# Fitting a helical minibinder to a STAS/SEC14 domain

This site on a STAS/SEC14 domain-containing protein from an Anaerolineae bacterium posed a problem of mixed chemistry. Greasy leucine, phenylalanine and methionine side chains lay beside hydroxyls and loop backbone, so a binder had to cover hydrophobic surface without stranding polar groups.

Target sequence: MPYNLKWGNDEQTLLYLTLEGALSWEQLYESMQGMKDWADSVSHPIVTITDVTRADKLPLSNVLKLKPAFAIKSENTRLAIIVGMPSFQQTMVNLFMSLYKQLAGEVPVAFVETIEKAEALAARELVK

Starting binder, 63 residues: MSKKSEDAKNKEFERYLERLLKEIRRIFKRGRISIDDALELMEDIAELYDEEEEEERRRRRRQ

Predicted structure:
């Protein structure tokens, strides 16, 4: 499996998605649906950390395949943190979020360079 | 053109495409274009980005 989901703590408030190697667009969509399913299994707020530092690049020319991904969200996700995404891809994500704000709702997204920064940010968010 | 000069030119092109994405976001938020128009422009920019990345990959394989 080119992706892995796990809870980062016993309280199930921190959800990790790690992408590694080559993923198809279908596998990316599957991973996001999986993240939603895990988030929906609990009723309290969570923070997600998605680490893409070791994922191979997907062609961006099929950007319309991102539409279903932005419809896949959990109501209890307080913050989605993405680790290791290059600047151009970050800008693509921000544009998509602006275009689909009414459909996807507003889940705050933060981009950080390291897993350590992501965990520090998640810890701050979870004590609110 | 030297390898370093081509790399600098390619990075400048990527920054230009990124600026275009930011401008599309701005004019969409102002109501100047539809969501469908914004998606089409975004897709065109993504294609240009992918084409540049593929050319860079071909160039590296030949060296």
């Amino acid at each position: 499996m080119p992706y892995n989901l796990k809870w980062g703590n016993d309280e199930q408030t921190l959800l990790y998605l790690t992408l590694e190697g080559a993923l198809s667009w279908e596998q990316l969509y599957e991973s996001m649906q999986g993240m939603k399913d895990w988030a929906d299994s609990v009723s309290h707020p969570i923070v997600t950390i998605t680490d893409v530092t070791r994922a191979d690049k997907l062609p961006l020319s099929n950007v319309l395949k991102l539409k279903p991904a932005f419809a896949i969200k959990s109501e209890n996700t307080r913050l989605a943190i993405i680790v290791g995404m290059p600047s151009f891809q970050q800008t693509m994500v921000n544009l998509f979020m602006s275009l689909y704000k009414q459909l996807a709702g507003e889940v705050p997204v933060a981009f950080v360079e390291t897993i350590e920064k992501a965990e520090a940010l998640a810890a701050r968010e979870l004590v609110k | 053109m030297s390898k370093k000069s081509e790399d600098a030119k390619n990075k400048e092109f990527e920054r230009y495409l990124e600026r275009l994405l930011k401008e599309i976001r701005r004019i969409f938020k102002r109501g100047r274009i539809s969501i469908d128009d914004a998606l089409e422009l975004m897709e065109d920019i993504a294609e240009l980005y992918d084409e540049e990345e593929e050319e860079e990959r071909r160039r590296r394989r030949r060296q």

All structures and binding outcomes here were predicted by computer, not measured. Each mutant was made from the running best, initially the starting binder, which met the target through its helices 2 and 3.

## The hydrophobic face and its borders

The first mutant combined L39F and Y49G in helix 3, where L39 had touched target L64, F96, L99 and Y100, and Y49 had covered target L60 and F88. According to the structural model, the pair greatly decreased binding. No reliable pose emerged. Phenylalanine may have fitted poorly, while glycine removed a ring and could have loosened the helix.

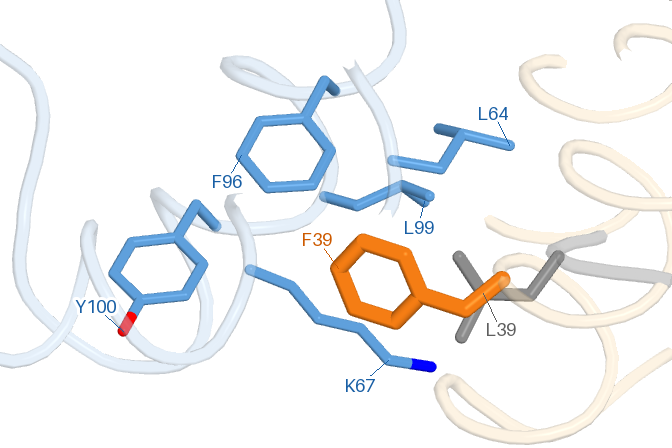
Binder L39F near target L64, F96, L99 and Y100, with the old side chain gray, the new one orange and target residues blue. Dashes in these pictures mark polar contacts in a single prediction; the text follows the consensus of the predictions, so the two can differ.

E14D and I35F changed a glutamate that grazed target F88 and an isoleucine resting on target L99 and Y100. Predicted affinity decreased relative to the running best. F35 additionally reached target L103, but binder K22 left target T91, so the larger ring may have shifted the fit.

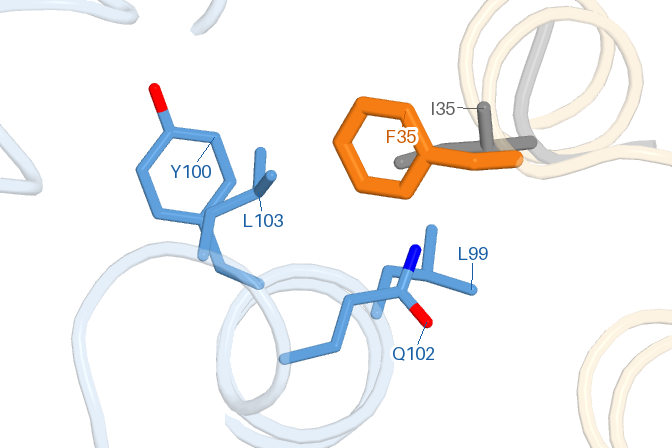
Binder I35F beside target L99, Y100 and L103.

L17G and Y49F altered two residues lying against target F88, with Y49 also touching target L60. This variant was predicted to perform worse than the running best. G17 hardly reached the target's F88, and F49 kept only that partner. Lost packing and a more flexible helix 2 were plausible causes.

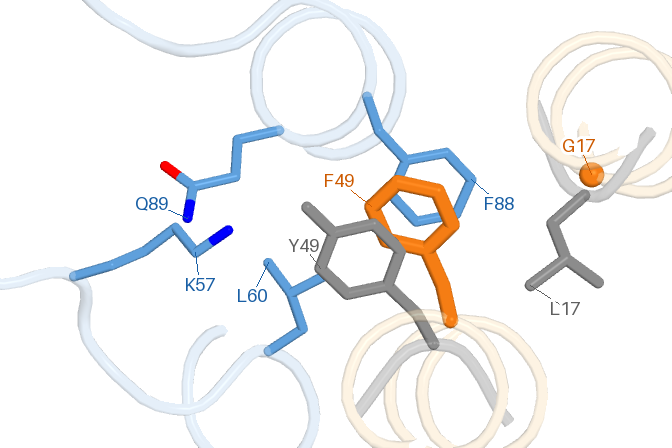
Binder Y49F and L17G with target L60 and F88.

E43F and D50F replaced two acids on helix 3. E43 had touched target V63 and L64, while D50 had hydrogen-bonded to the target loop at L60 and S61. In summary, the prediction was a large setback. The binder could not be placed confidently, perhaps because phenylalanine side chains offered the loop no hydrogen bonds.

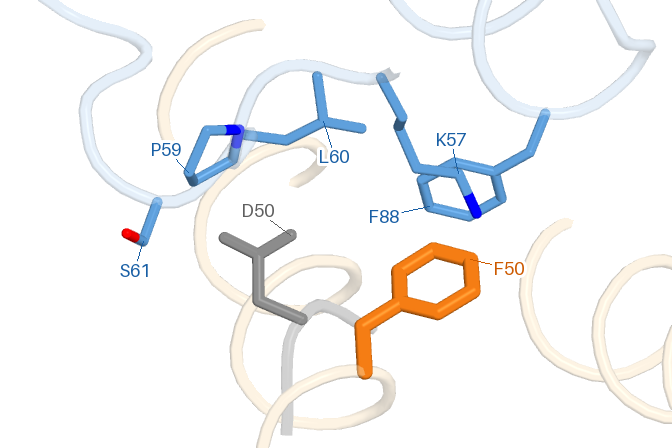
Binder D50F, laid onto the earlier pose, near target P59, L60 and S61.

R25K and E53D preserved charge where R25 had touched target L95 and bonded to target S98, and E53 had paired with target K57. Against the running best, computed binding was a tie. Both replacements kept those interactions, which probably explained the tolerance, but neither was carried forward.

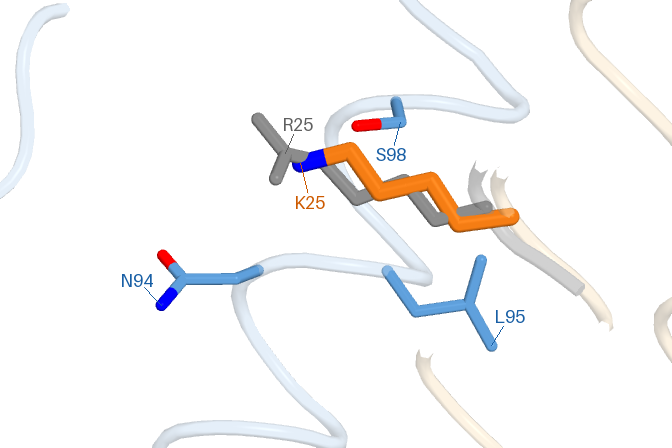
Binder R25K beside target N94, L95 and S98.

L39Y and E47I changed the leucine nestled among target L64, F96, L99 and Y100, and a glutamate that brushed target S61. The model indicated decreased binding. Y39 touched only target K67, and I47 found no lasting partner, suggesting that hydrophobic packing had been surrendered for little return.

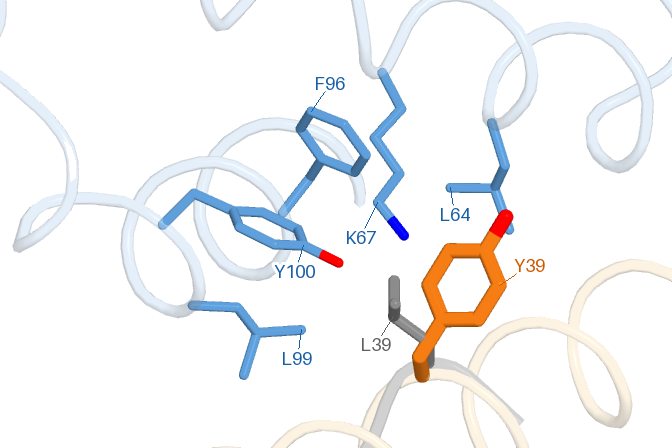
Binder L39Y among target L64, K67, F96 and L99.

E18P and F28Y both fell in helix 2, where E18 had hydrogen-bonded to target S87 and T91 and F28 had leaned on target L99. Modelled affinity dropped far below the running best. There was no trustworthy pose to inspect. Proline removed the carboxylate and probably distorted the helix, although tyrosine could also have contributed.

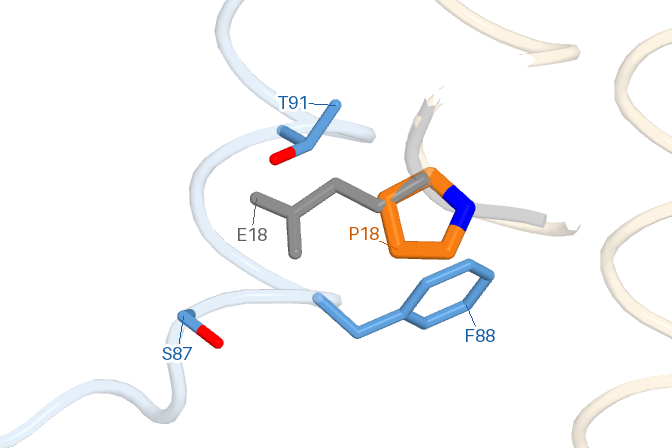
Binder E18P with target S87, F88 and T91.

## The target's S61 loop and the neighboring helices

L21I and D50Y changed a leucine contacting target F88, T91, M92 and L95, and the aspartate bonded to target L60 and S61. The mutant was expected to bind worse than the running best. I21 kept its partners, whereas Y50 traded the original loop contacts for a backbone bond to target L58. The loop may have suited a short polar side chain better.

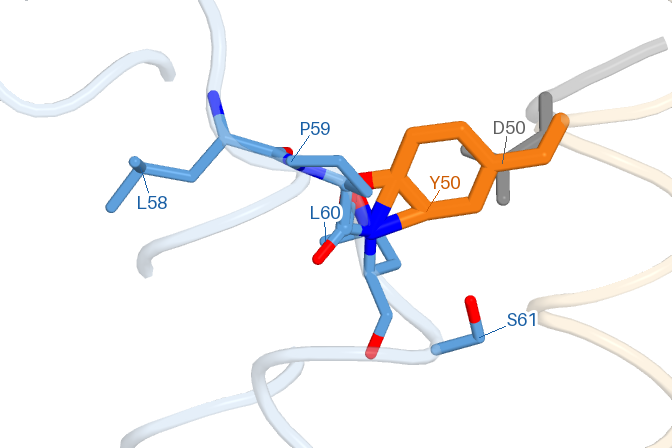
Binder D50Y along target L58, P59, L60 and S61.

E43Q and Y49H replaced the glutamate against target V63 and L64 and the tyrosine over target L60 and F88. Overall, this was a predicted improvement, and the mutant became the running best. Q43 hydrogen-bonded to the backbone of target S61, while H49 stayed on target F88. Unlike a carboxylate, an amide can donate hydrogen bonds as well as accept them, which may have helped, though neither substitution was tested alone.

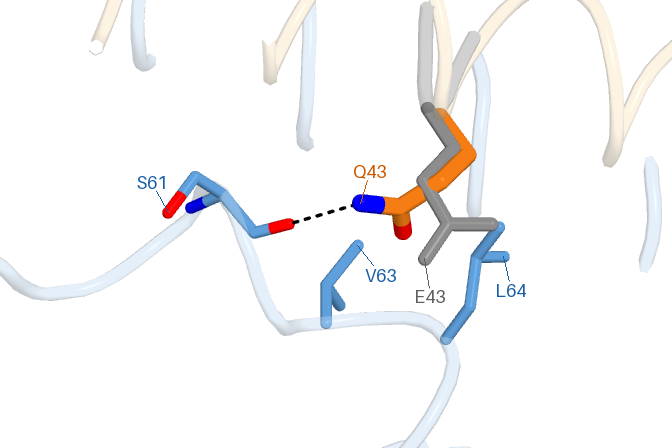
Binder E43Q near target S61, V63 and L64.

R25H and F28M changed the arginine on target L95 and S98 and the phenylalanine on target L99. In predicted binding, the advantage went to the running best by a wide margin. Both new residues retained those partners, including the hydrogen bond to target S98, so the contacts did not explain the loss.

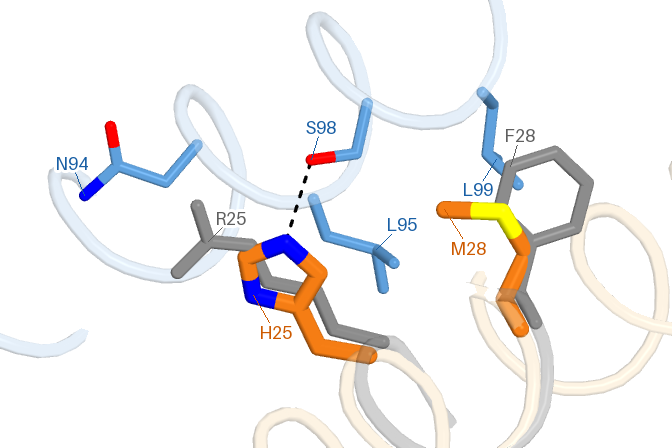
Binder R25H and F28M facing target L95, S98 and L99.

A38R and D50M replaced an alanine against target L99 and the aspartate bonded to target S61. According to the model, binding fell sharply. No dependable pose was found. Arginine may have forced bulk and charge against the target's leucine, while methionine could not reproduce the aspartate's polar interaction.

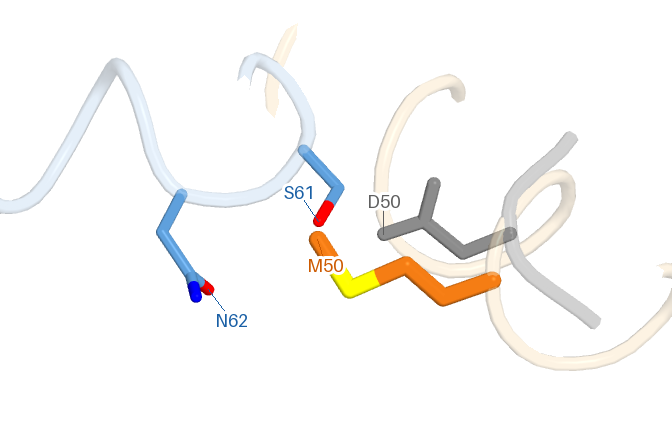
Binder D50M, laid onto the earlier pose, beside target S61 and N62.

E18D shortened the glutamate bonded to target S87 and T91, and R57I removed a positive charge near target K57. The variant's computed affinity was lower than that of the running best. D18 held target T91 but lost target S87 and F88, and I57 made no steady contact. The shorter reach probably outweighed any relief of charge repulsion.

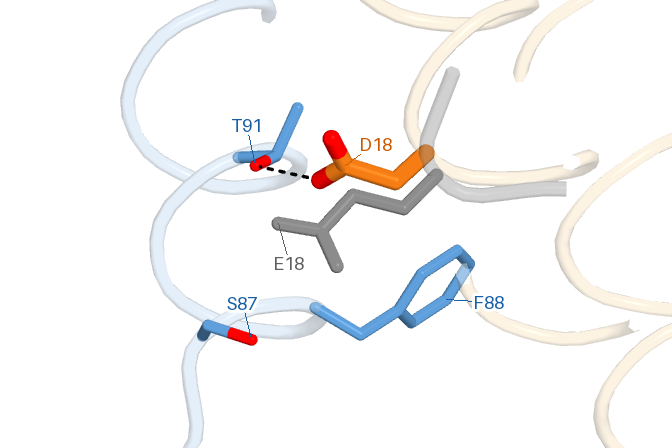
Binder E18D facing target S87, F88 and T91.

## The core around target M92 and L95

L21K and M42Q put polar groups in the middle of the interface. Both original residues had touched target M92 and L95, with L21 also reaching target F88 and T91, and M42 target V63 and F96. This variant performed far worse than the running best in the prediction. It had no convincing pose, consistent with the cost of burying a charge and an amide among hydrophobic side chains.

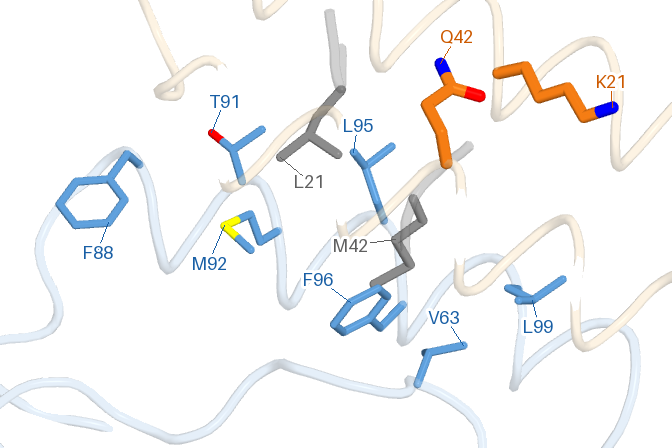
Binder M42Q and L21K among target V63, F88, M92, L95 and F96.

F28Q and M42I changed the ring on target L99 and the methionine spanning target V63, M92, L95 and F96. The modelled result was a setback. Q28 still touched target L99, but I42 lost target V63 and F96, and binder K22, I24 and I45 lost contacts too. A short, branched isoleucine apparently could not match methionine's reach.

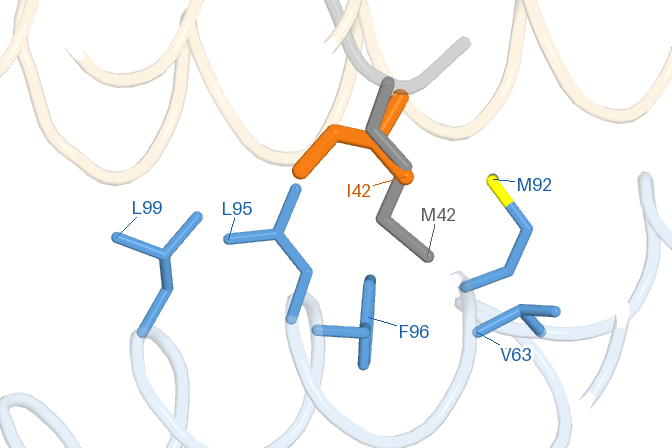
Binder M42I with target V63, M92, L95 and F96.

## The rim of the interface

I33L, in a binder loop, and E40D, in helix 3, changed residues that had no steady target contact. Compared with the running best, predicted binding favored the variant, and both substitutions were carried forward. L33 still had no lasting partner and D40 only skimmed target L64. Those contacts did not explain the gain, though a subtle change in helix positioning was possible.

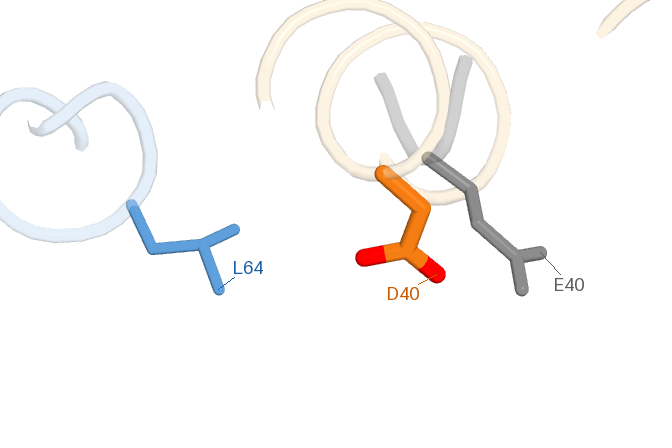
Binder E40D near target L64.

R25K and I45V shortened the arginine on target L95 and S98 and the isoleucine on target F88. The structural model predicted weaker binding. V45 kept its partner, but K25 touched target S98 without a hydrogen bond, and binder D36 lost its salt bridge to target K67. Lysine had kept that hydrogen bond in the earlier tie, so its effect may have depended on its surroundings.

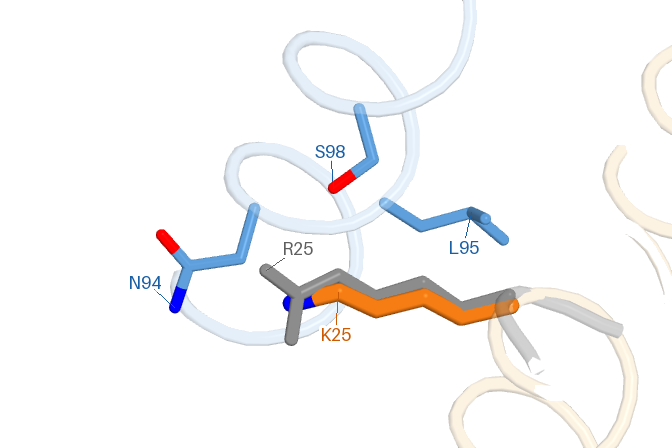
Binder R25K alongside target N94, L95 and S98.

K22R and R25K exchanged basic residues where K22 had rested on target T91 and R25 had bonded to target S98. Expected affinity decreased relative to the running best. R22 scarcely met target T91, K25 again lacked the hydrogen bond, and binder E18 lost its bond to target T91. Preserving charge apparently did not preserve the geometry.

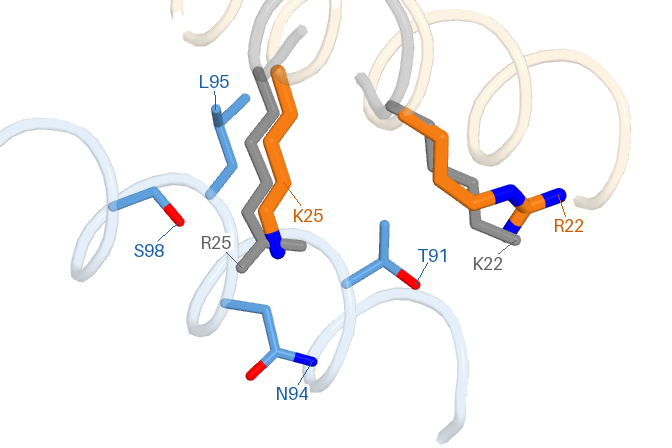
Binder R25K and K22R with target T91, L95 and S98.

S2T, near the binder's N terminus, and Y16A, in helix 2, replaced residues without persistent target contacts. The variant was predicted to perform on par with the running best and was not kept. Neither new residue engaged the target, which probably accounted for the tie.

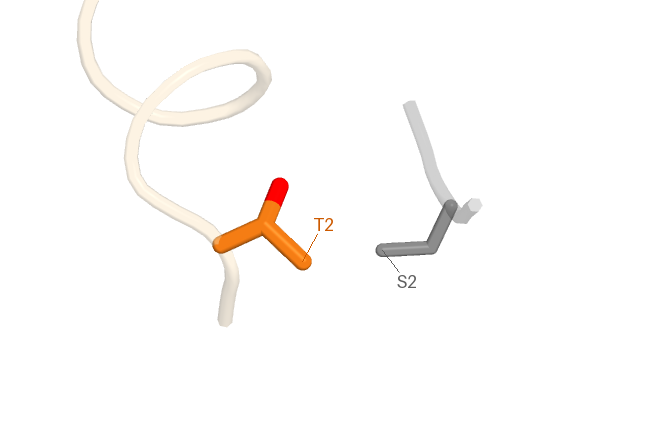
Binder S2T, with the old binder laid onto the new pose and no target residue close enough to draw.

## What the site asked of a binder

The overall best design carried I33L, E40D, E43Q and Y49H, and was predicted to bind far better than the start, with a confidently modelled interface.

Final sequence: MSKKSEDAKNKEFERYLERLLKEIRRIFKRGRLSIDDALDLMQDIAELHDEEEEEERRRRRRQ

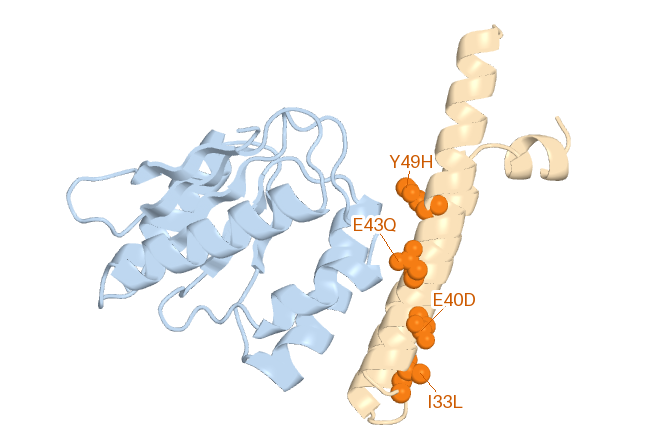
The whole final complex, with the target pale blue, the binder pale orange and side chains that differ from the start as orange spheres.

The predictions favored a hydrophobic center of well-fitted side chains: binder L21 against target F88 and M92, flexible M42 reaching target V63 and F96, and L39 and small A38 beside target L99. Binder L17, I45 and H49 surrounded target F88, while F28 covered target S98, L99 and Q102.

Around that center, they favored polar groups with suitable reach. Binder E18 bridged target S87 and T91, R25 bonded to target S98, and D36 paired with target K67. The amide of binder Q43 met the backbone of target S61, V63 and L64, and D50 bonded to target S61.

Because substitutions came in pairs, the warnings about individual positions remained inferences. The predictions favored avoiding aromatics at binder position 39, polar or charged groups at 21, 38 and 42, bulky replacements for D50, shorter side chains at 18 and 42, replacements for F28, and glycine or proline in the contacting helices.